Client: My target is a helix-hairpin-helix DNA-binding motif class 1 domain-containing protein from Pseudomonadaceae: MRFIWIVTLLVLLSPWASACETDRGSAAKVISSLEQASLNINVADVTALQRLRGIGAVKAQAIVEHRQTHGAFASVDELLEVKGIGKALLQRNRTLLTVD

My starting antibody Fv, numbered sequentially along each chain, is: VH: QVQLVQSGAEVKKPGASVKVSCKASGYTFTKYGIHWVRQAPGQGLEWMGYILTAEGTASYHQNFKDRVTMTRDTSISTAYMELSRLRSDDTAVYYCARLSQSKPGVKGFGIWGQGTTVTVSS VL: DIVMSQSPSSLSASVGDRVTITCKSSQSLLASYAGRNRLAWYQQKPGKSPKLLIYWASSLQSGVPDRFSGSGSGTDFTLTISSLQPEDFATYYCQQSSGYWTFGQGTKLEIK

Here is the predicted structure of the unmutated complex.
């Protein structure tokens, strides 16, 4: 990511650069967890829904169609009512999803 | 206040077309689809189809697929239903409807237009 | 289509009576989600739009009096009015939403 390279260039002015290689795993984990955000399936658009694993344009459209025609999702488990979304696909993404 | 307001009554001859409008207010129009339901005199409710207001795609019940077109204009928050090649048995009140918004997970048509009477007679 | 059959087609009752209306679907309405059923009940008075009473077969819509209740699962459903009031004389419809949307033929509740 450009952020990591920007930090590396700016670290010429910071002592943190000299420790990055030994803390590489920890810093990467922290950056990764800070970049992870819950996606609200009651408001996310088709583009945002496609960030989910195994969710392409067709499935993302089906999610939006379901909430527009059947009403807002009561819970993330209601995704099982959406065509093309099974238990395995839901479980792969569960920690990334919310309804509120 | 969430509201659906429909166009006025229509009298048509067999073979003509009718286009009913449904103007939405009080909510984000593109967040909810619009369903169309009709009711012939003394009869029950008959679902006709829906339109996805964001994308403008529609899905129709098989009984109407050859004669109905559902559209919308997002700039004025209005949905339309056009029924062509009218027959006398198309005489009915035509409703637009939307899902309730009283809380997350409600599953039913909680918001209805006032209805549009279409009379088809020779 | 999933066919919805209501019984009775009409009934007469007095204020204060307990009333039951049944609805049967040609296919199970049981959802994959949480053991719930995709079944709703509506009230309609002459010249008025339908009013949502019950969704998920048994969940009461906001603003609906608690004398209304829904029960049943799979293919057999019941709407109950525990103590009939003057404003409850209307036509009642069940509706499925498992395969598109279809309504029962209606049950007209008349004053005796």
């Amino acid at each position: 990511m450009r952020f990591i390279w920007i930090v590396t260039l700016l670290v010429l002015l910071s002592p943190w650069a000299s420790a990055c290689e030994t803390d590489r795993g920890s810093a990467a984990k922290v950056i990764s967890s800070l970049e992870q955000a819950s996606l609200n399936i009651n408001v996310a658009d088709v583009t945002a829904l496609q960030r989910l694993r195994g969710i392409g344009a067709v499935k993302a459209q089906a999610i939006v169609e379901h909430r527009q025609t059947h009403g807002a999702f009561a819970s993330v488990d209601e995704l099982l009512e959406v065509k093309g979304i099974g238990k395995a696909l839901l479980q792969r993404n569960r920690t990334l999803l919310t309804v509120d | 206040q969430v509201q659906l307001v429909q166009s006025g009554a229509e009298v048509k001859k067999p073979g003509a077309s009718v286009k009913v409008s449904c103007k939405a207010s009080g909510y984000t129009f593109t967040k909810y689809g619009i369903h169309w339901v009709r009711q012939a005199p003394g009869q029950g409710l008959e679902w006709m189809g829906y339109i996805l207001t964001a994308e403008g795609t529609a899905s129709y019940h098989q009984n109407f697929k050859d004669r109905v077109t559902m559209t919308r204009d997002t700039s004025i928050s209005t949905a339309y239903m056009e029924l062509s090649r009218l027959r006398s048995d198309d005489t009915a009140v035509y409703y637009c409807a939307r899902l309730s918004q009283s809380k997350p997970g409600v599953k039913g048509f909680g918001i209805w237009g006032q209805g549009t009477t279409v009379t088809v007679s020779s | 289509d999933i066919v919805m059959s209501q019984s009775p087609s009409s009934l007469s009752a007095s204020v204060g009576d307990r009333v039951t209306i049944t609805c049967k679907s040609s296919q199970s309405l049981l959802a994959s989600y949480a053991g719930r059923n995709r079944l709703a009940w509506y009230q309609q008075k002459p010249g008025k739009s339908p009013k949502l009473l019950i969704y998920w077969a048994s969940s009461l819509q906001s603003g609906v009096p608690d004398r209304f209740s829904g029960s049943g699962s799979g293919t057999d459903f019941t709407l109950t009015i525990s103590s009939l009031q003057p404003e409850d004389f209307a036509t009642y419809y069940c509706q499925q939403s498992s395969g598109y949307w279809t309504f029962g033929q209606g049950t007209k509740l008349e004053i005796k």

Consultant: Every structure and outcome here is a computed prediction, not a laboratory measurement.

Client: VL W101 rests against target T69 and H70. Would W to S at position 101 be a gain or a loss for binding?

Consultant: A large predicted loss, with no reliable pose. Serine probably cannot replace the broad ring's packing.

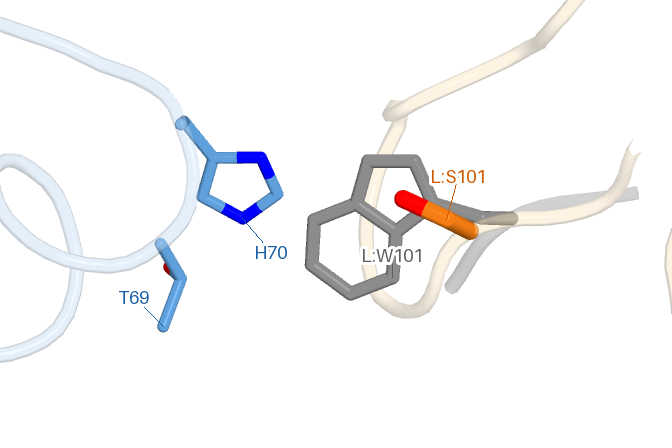
VL W to S at position 101 beside target T69 and H70, with the old side chain gray, the new orange and the target blue. Dashes in these pictures mark polar contacts in a single prediction; the text goes by what most predictions agree on, which may be fewer bonds.

Client: VH A54 grazes target Q68, and VL A34 has no steady contact. Say whether A to S at VH position 54 with A to L at VL position 34 raises binding.

Consultant: It does in the prediction, so both carry forward. VH S54 hydrogen-bonds to target Q68, while VL L34 packs against target D77 and E78. Either could explain the gain.

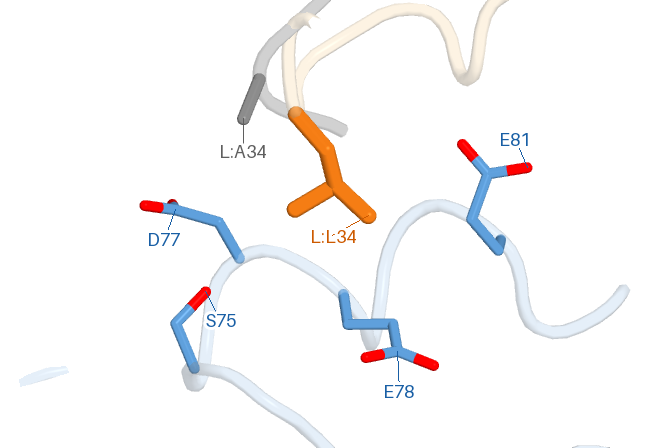
VL A to L at position 34, with target S75, D77, E78 and E81.

Client: VH K107 bonds to the backbone of target H70, G71 and A72 and salt-bridges E78; VL W101 contacts target T69 and H70. K to L at VH position 107 with W to H at VL position 101 would impair recognition: true or false?

Consultant: True, predicted recognition suffers. VH L107 has no steady contact, and although VL H101 bonds to target Q68's backbone, VH G33, H35 and Y50 lose hydrogen bonds. Removing the charge, shrinking the ring or both may unsettle the interface.

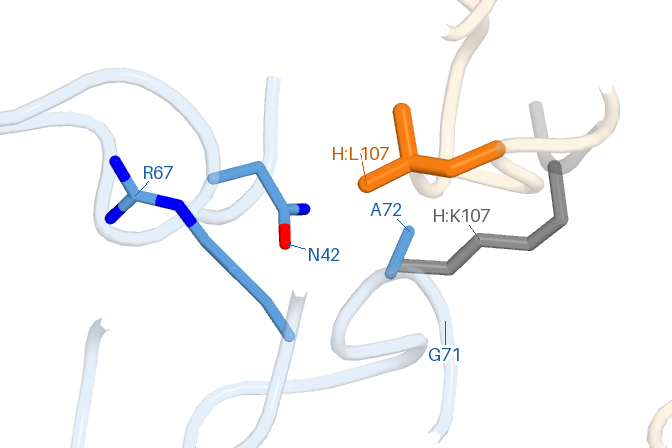
VH K to L at position 107, the old binder overlaid on the new pose, with target N42, R67, G71 and A72.

Client: VH G33 bonds backbone to backbone with target Q68, and VH G105 skims target A72, F73 and A74. Does G to L at position 33 with G to K at position 105 make the binder stickier?

Consultant: No, it is predicted to be far less sticky, without a convincing pose. Either glycine site may lack room for a large side chain.

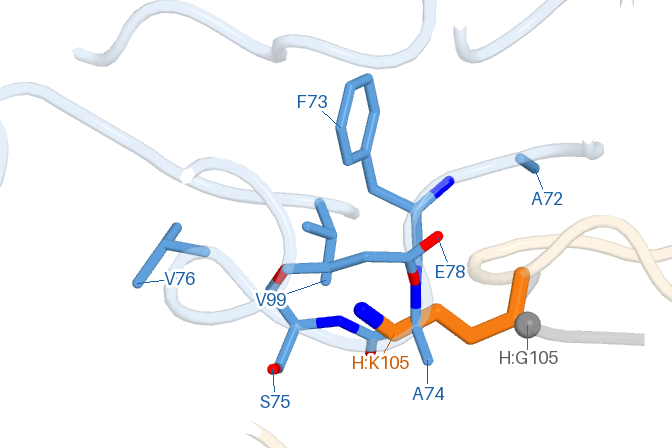
VH G to K at position 105, overlaid on the earlier pose, with target A72 through V76, E78 and V99.

Client: VH K31 brushes target Q68, and VL Y100 has no stable contact. Is binding worse or better with K to R at VH position 31 and Y to G at VL position 100?

Consultant: Better, as modelled, making this the best design so far. VH R31 lies against target V43, and the backbones of VH T30 and T53 bond to target Q68. VL G100 still has no stable contact. Either mutation might help the loops settle.

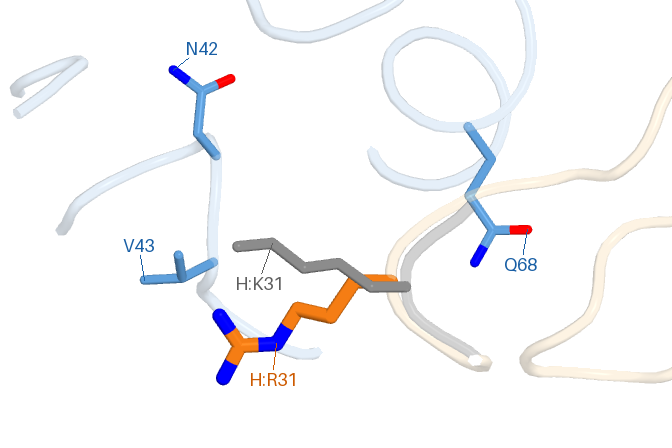
VH K to R at position 31, with target N42, V43 and Q68.

Client: VH S54 hydrogen-bonds to target Q68, and VH P104 just reaches target D100. Should I prioritize a candidate with S to R at position 54 and P to R at position 104?

Consultant: No, predicted binding falls sharply and the pose is uncertain. Either arginine might crowd the target.

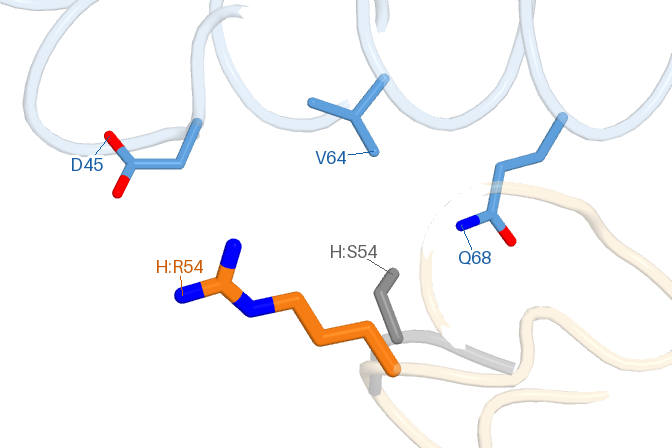
VH S to R at position 54, overlaid on the earlier pose, with target D45, V64 and Q68.

Client: VH Y50 bonds to target E65 and contacts T69; VL Y33 contacts target L80 and bonds to E81. Would Y to L at VH position 50 with Y to F at VL position 33 be a gain or a loss?

Consultant: A large computed loss, leaving no dependable pose. Both hydroxyls and one ring disappear, and any of them could matter.

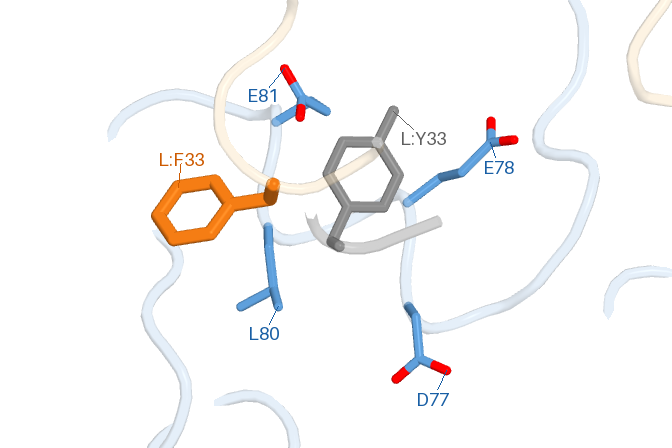
VL Y to F at position 33, with target D77, E78, L80 and E81.

Client: VL Q61 makes no lasting target contact. Say whether Q to A at position 61 raises binding.

Consultant: It is predicted to, so the mutation stays. VL A61 makes no lasting contact either. Elsewhere, VH T53 and S100 gain hydrogen bonds to target Q68 and A72, while VL R38 loses its salt bridge to target E78. The effect seems indirect, and its cause is unclear.

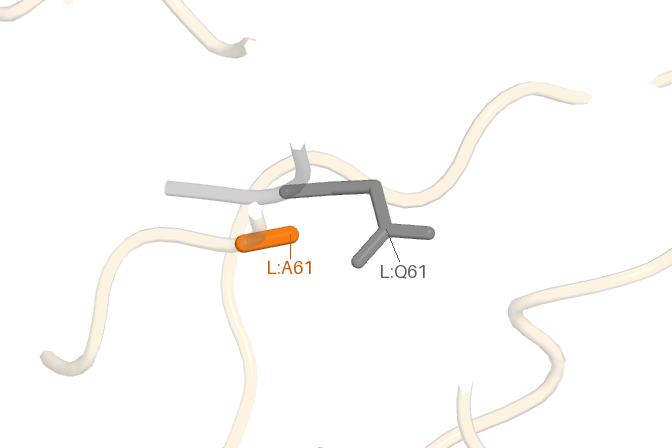
VL Q to A at position 61, with no target residue near enough to draw.

Client: VH Y32 lightly touches target Q68 and A72. Y to W at position 32 would impair recognition: true or false?

Consultant: True, modelled recognition weakens. VH W32 only grazes target R67 and Q68, and those new bonds from VH T53 and S100 vanish. The larger ring may displace neighboring loops.

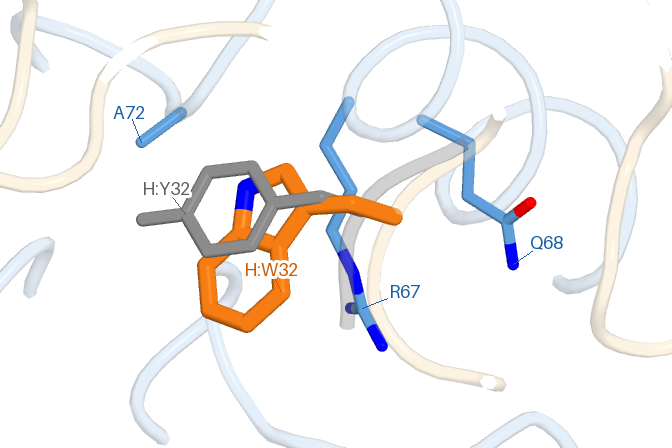
VH Y to W at position 32, with target R67, Q68 and A72.

Client: VH P104 now skims target A72. Does P to Y at position 104 make the binder stickier?

Consultant: No, much less sticky in the prediction, with no trustworthy pose. Tyrosine may be too bulky here.

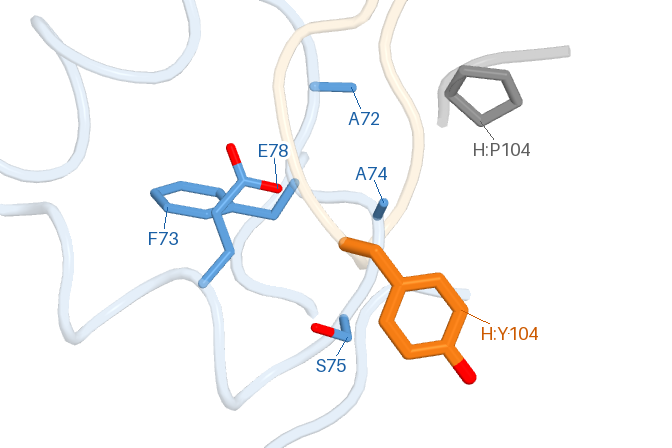
VH P to Y at position 104, overlaid on the earlier pose, with target A72 through S75 and E78.

Client: VL L34 sits against target D77, E78 and E81. Is binding worse or better with L to A at position 34?

Consultant: Neither; predicted binding is about unchanged, and leucine stays. Alanine loses those contacts, but VL Y33 takes over target D77 and E78, which may compensate.

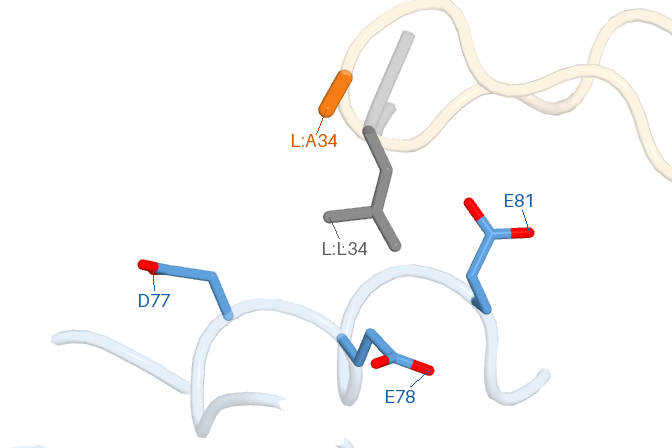
VL L to A at position 34, with target D77, E78 and E81.

Client: Returning to VH P104, which grazes target A72, should I prioritize P to L at position 104?

Consultant: No particular reason; expected binding is similar, so proline remains. VH L104 packs against target D100. Proline's rigidity therefore seems dispensable, and tyrosine's problem is more likely size or shape.

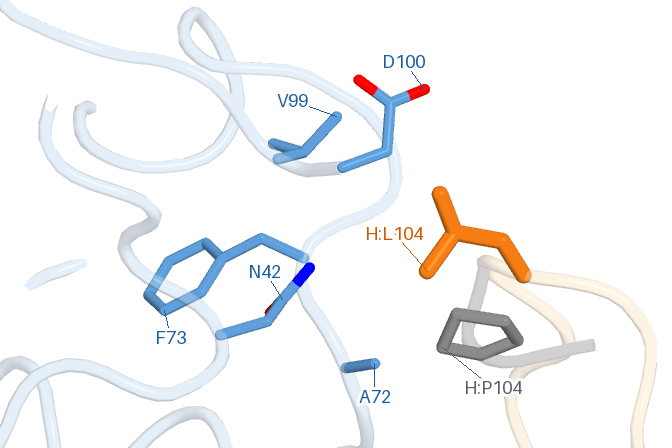
VH P to L at position 104, with target N42, A72, F73, V99 and D100.

Client: VH R31 leans on target V43. Would R to L at position 31 be a gain or a loss?

Consultant: Neither one, as computed, and arginine stays. Leucine keeps that contact and adds a backbone bond to target Q68, suggesting that positive charge is unnecessary here.

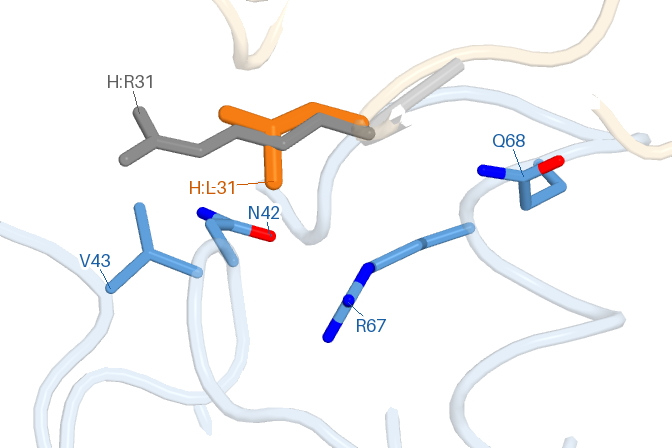
VH R to L at position 31, with target N42, V43, R67 and Q68.

Client: VH T30's backbone bonds to target Q68, and VH E55 bonds to target Q61. Say whether T to S at position 30 with E to S at position 55 raises binding.

Consultant: It doesn't; predicted binding is flat, and neither is kept. VH S30 preserves the backbone bond, while the lost bond to target Q61 appears expendable.

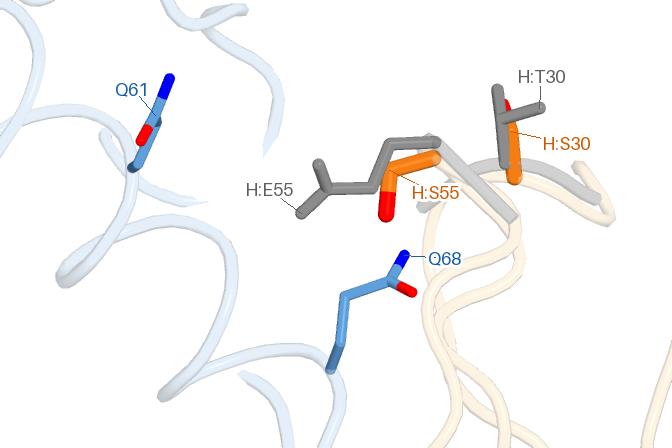
VH T to S at position 30 and E to S at position 55, with target Q61 and Q68.

Client: VH G33 shares a backbone hydrogen bond with target Q68. G to L at position 33 alone would impair recognition: true or false?

Consultant: True, and severely in the prediction, with no credible pose. This mutation is damaging by itself, probably because leucine keeps the backbones apart.

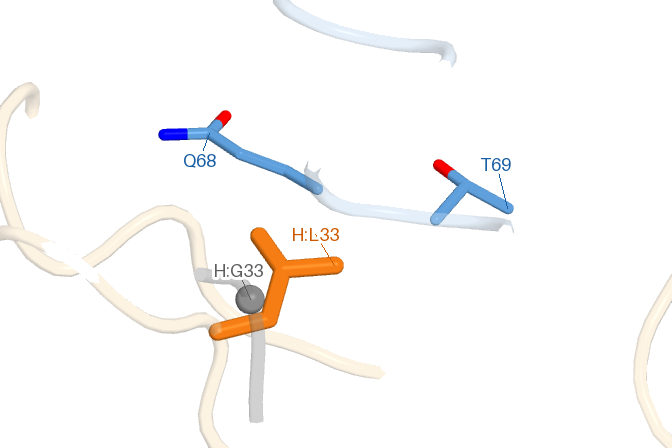
VH G to L at position 33, with target Q68 and T69.

Client: VH L99 nestles against target T69, H70 and G71. Does L to V at position 99 make the binder stickier?

Consultant: Yes, it is predicted to be stickier, and valine is kept. It touches the same residues, while VH P104 gains a backbone bond to target A72, though VH T53 and K107 each lose a hydrogen bond. The shorter side chain may let the loop sit better.

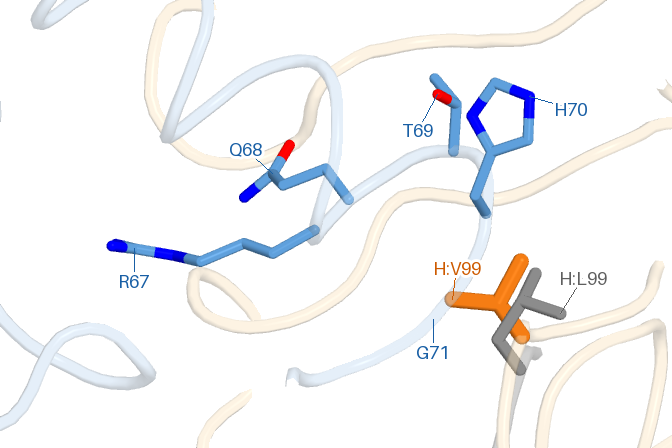
VH L to V at position 99, with target R67 through G71.

Client: Which candidate is best overall?

Consultant: That one, with far better predicted binding than the start. It carries VH R31, S54 and V99, and VL L34, A61 and G100: VH: QVQLVQSGAEVKKPGASVKVSCKASGYTFTRYGIHWVRQAPGQGLEWMGYILTSEGTASYHQNFKDRVTMTRDTSISTAYMELSRLRSDDTAVYYCARVSQSKPGVKGFGIWGQGTTVTVSS VL: DIVMSQSPSSLSASVGDRVTITCKSSQSLLASYLGRNRLAWYQQKPGKSPKLLIYWASSLASGVPDRFSGSGSGTDFTLTISSLQPEDFATYYCQQSSGGWTFGQGTKLEIK

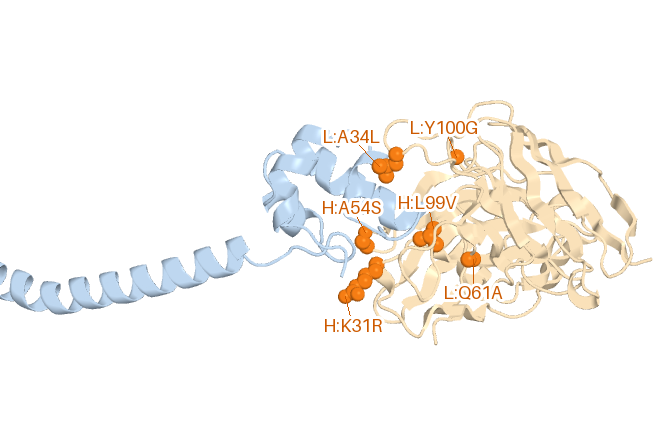
The final complex, with the target pale blue, the binder pale orange and side chains that differ from the start as orange spheres.

Client: What does this target want from a binder?

Consultant: The predictions favor a close fit around target Q68 through A72, where a helix ends in a loop. That means glycine at VH 33, valine over leucine at VH 99, and tryptophan at VL 101 against target T69 and H70.

They also favor hydrogen bonding from VH H35, Y50 and S54, packing from VL Y33, and positive VH K107 and VL R38 facing target E78 and E81, although no candidate isolates these. Alanine at VL 61 appears to help indirectly, while VH 30, 31 and 55 and VL 34 allow some variation.

For predicted binding, avoid bulk at VH 33, tryptophan at VH 32, tyrosine at VH 104 and a small side chain at VL 101.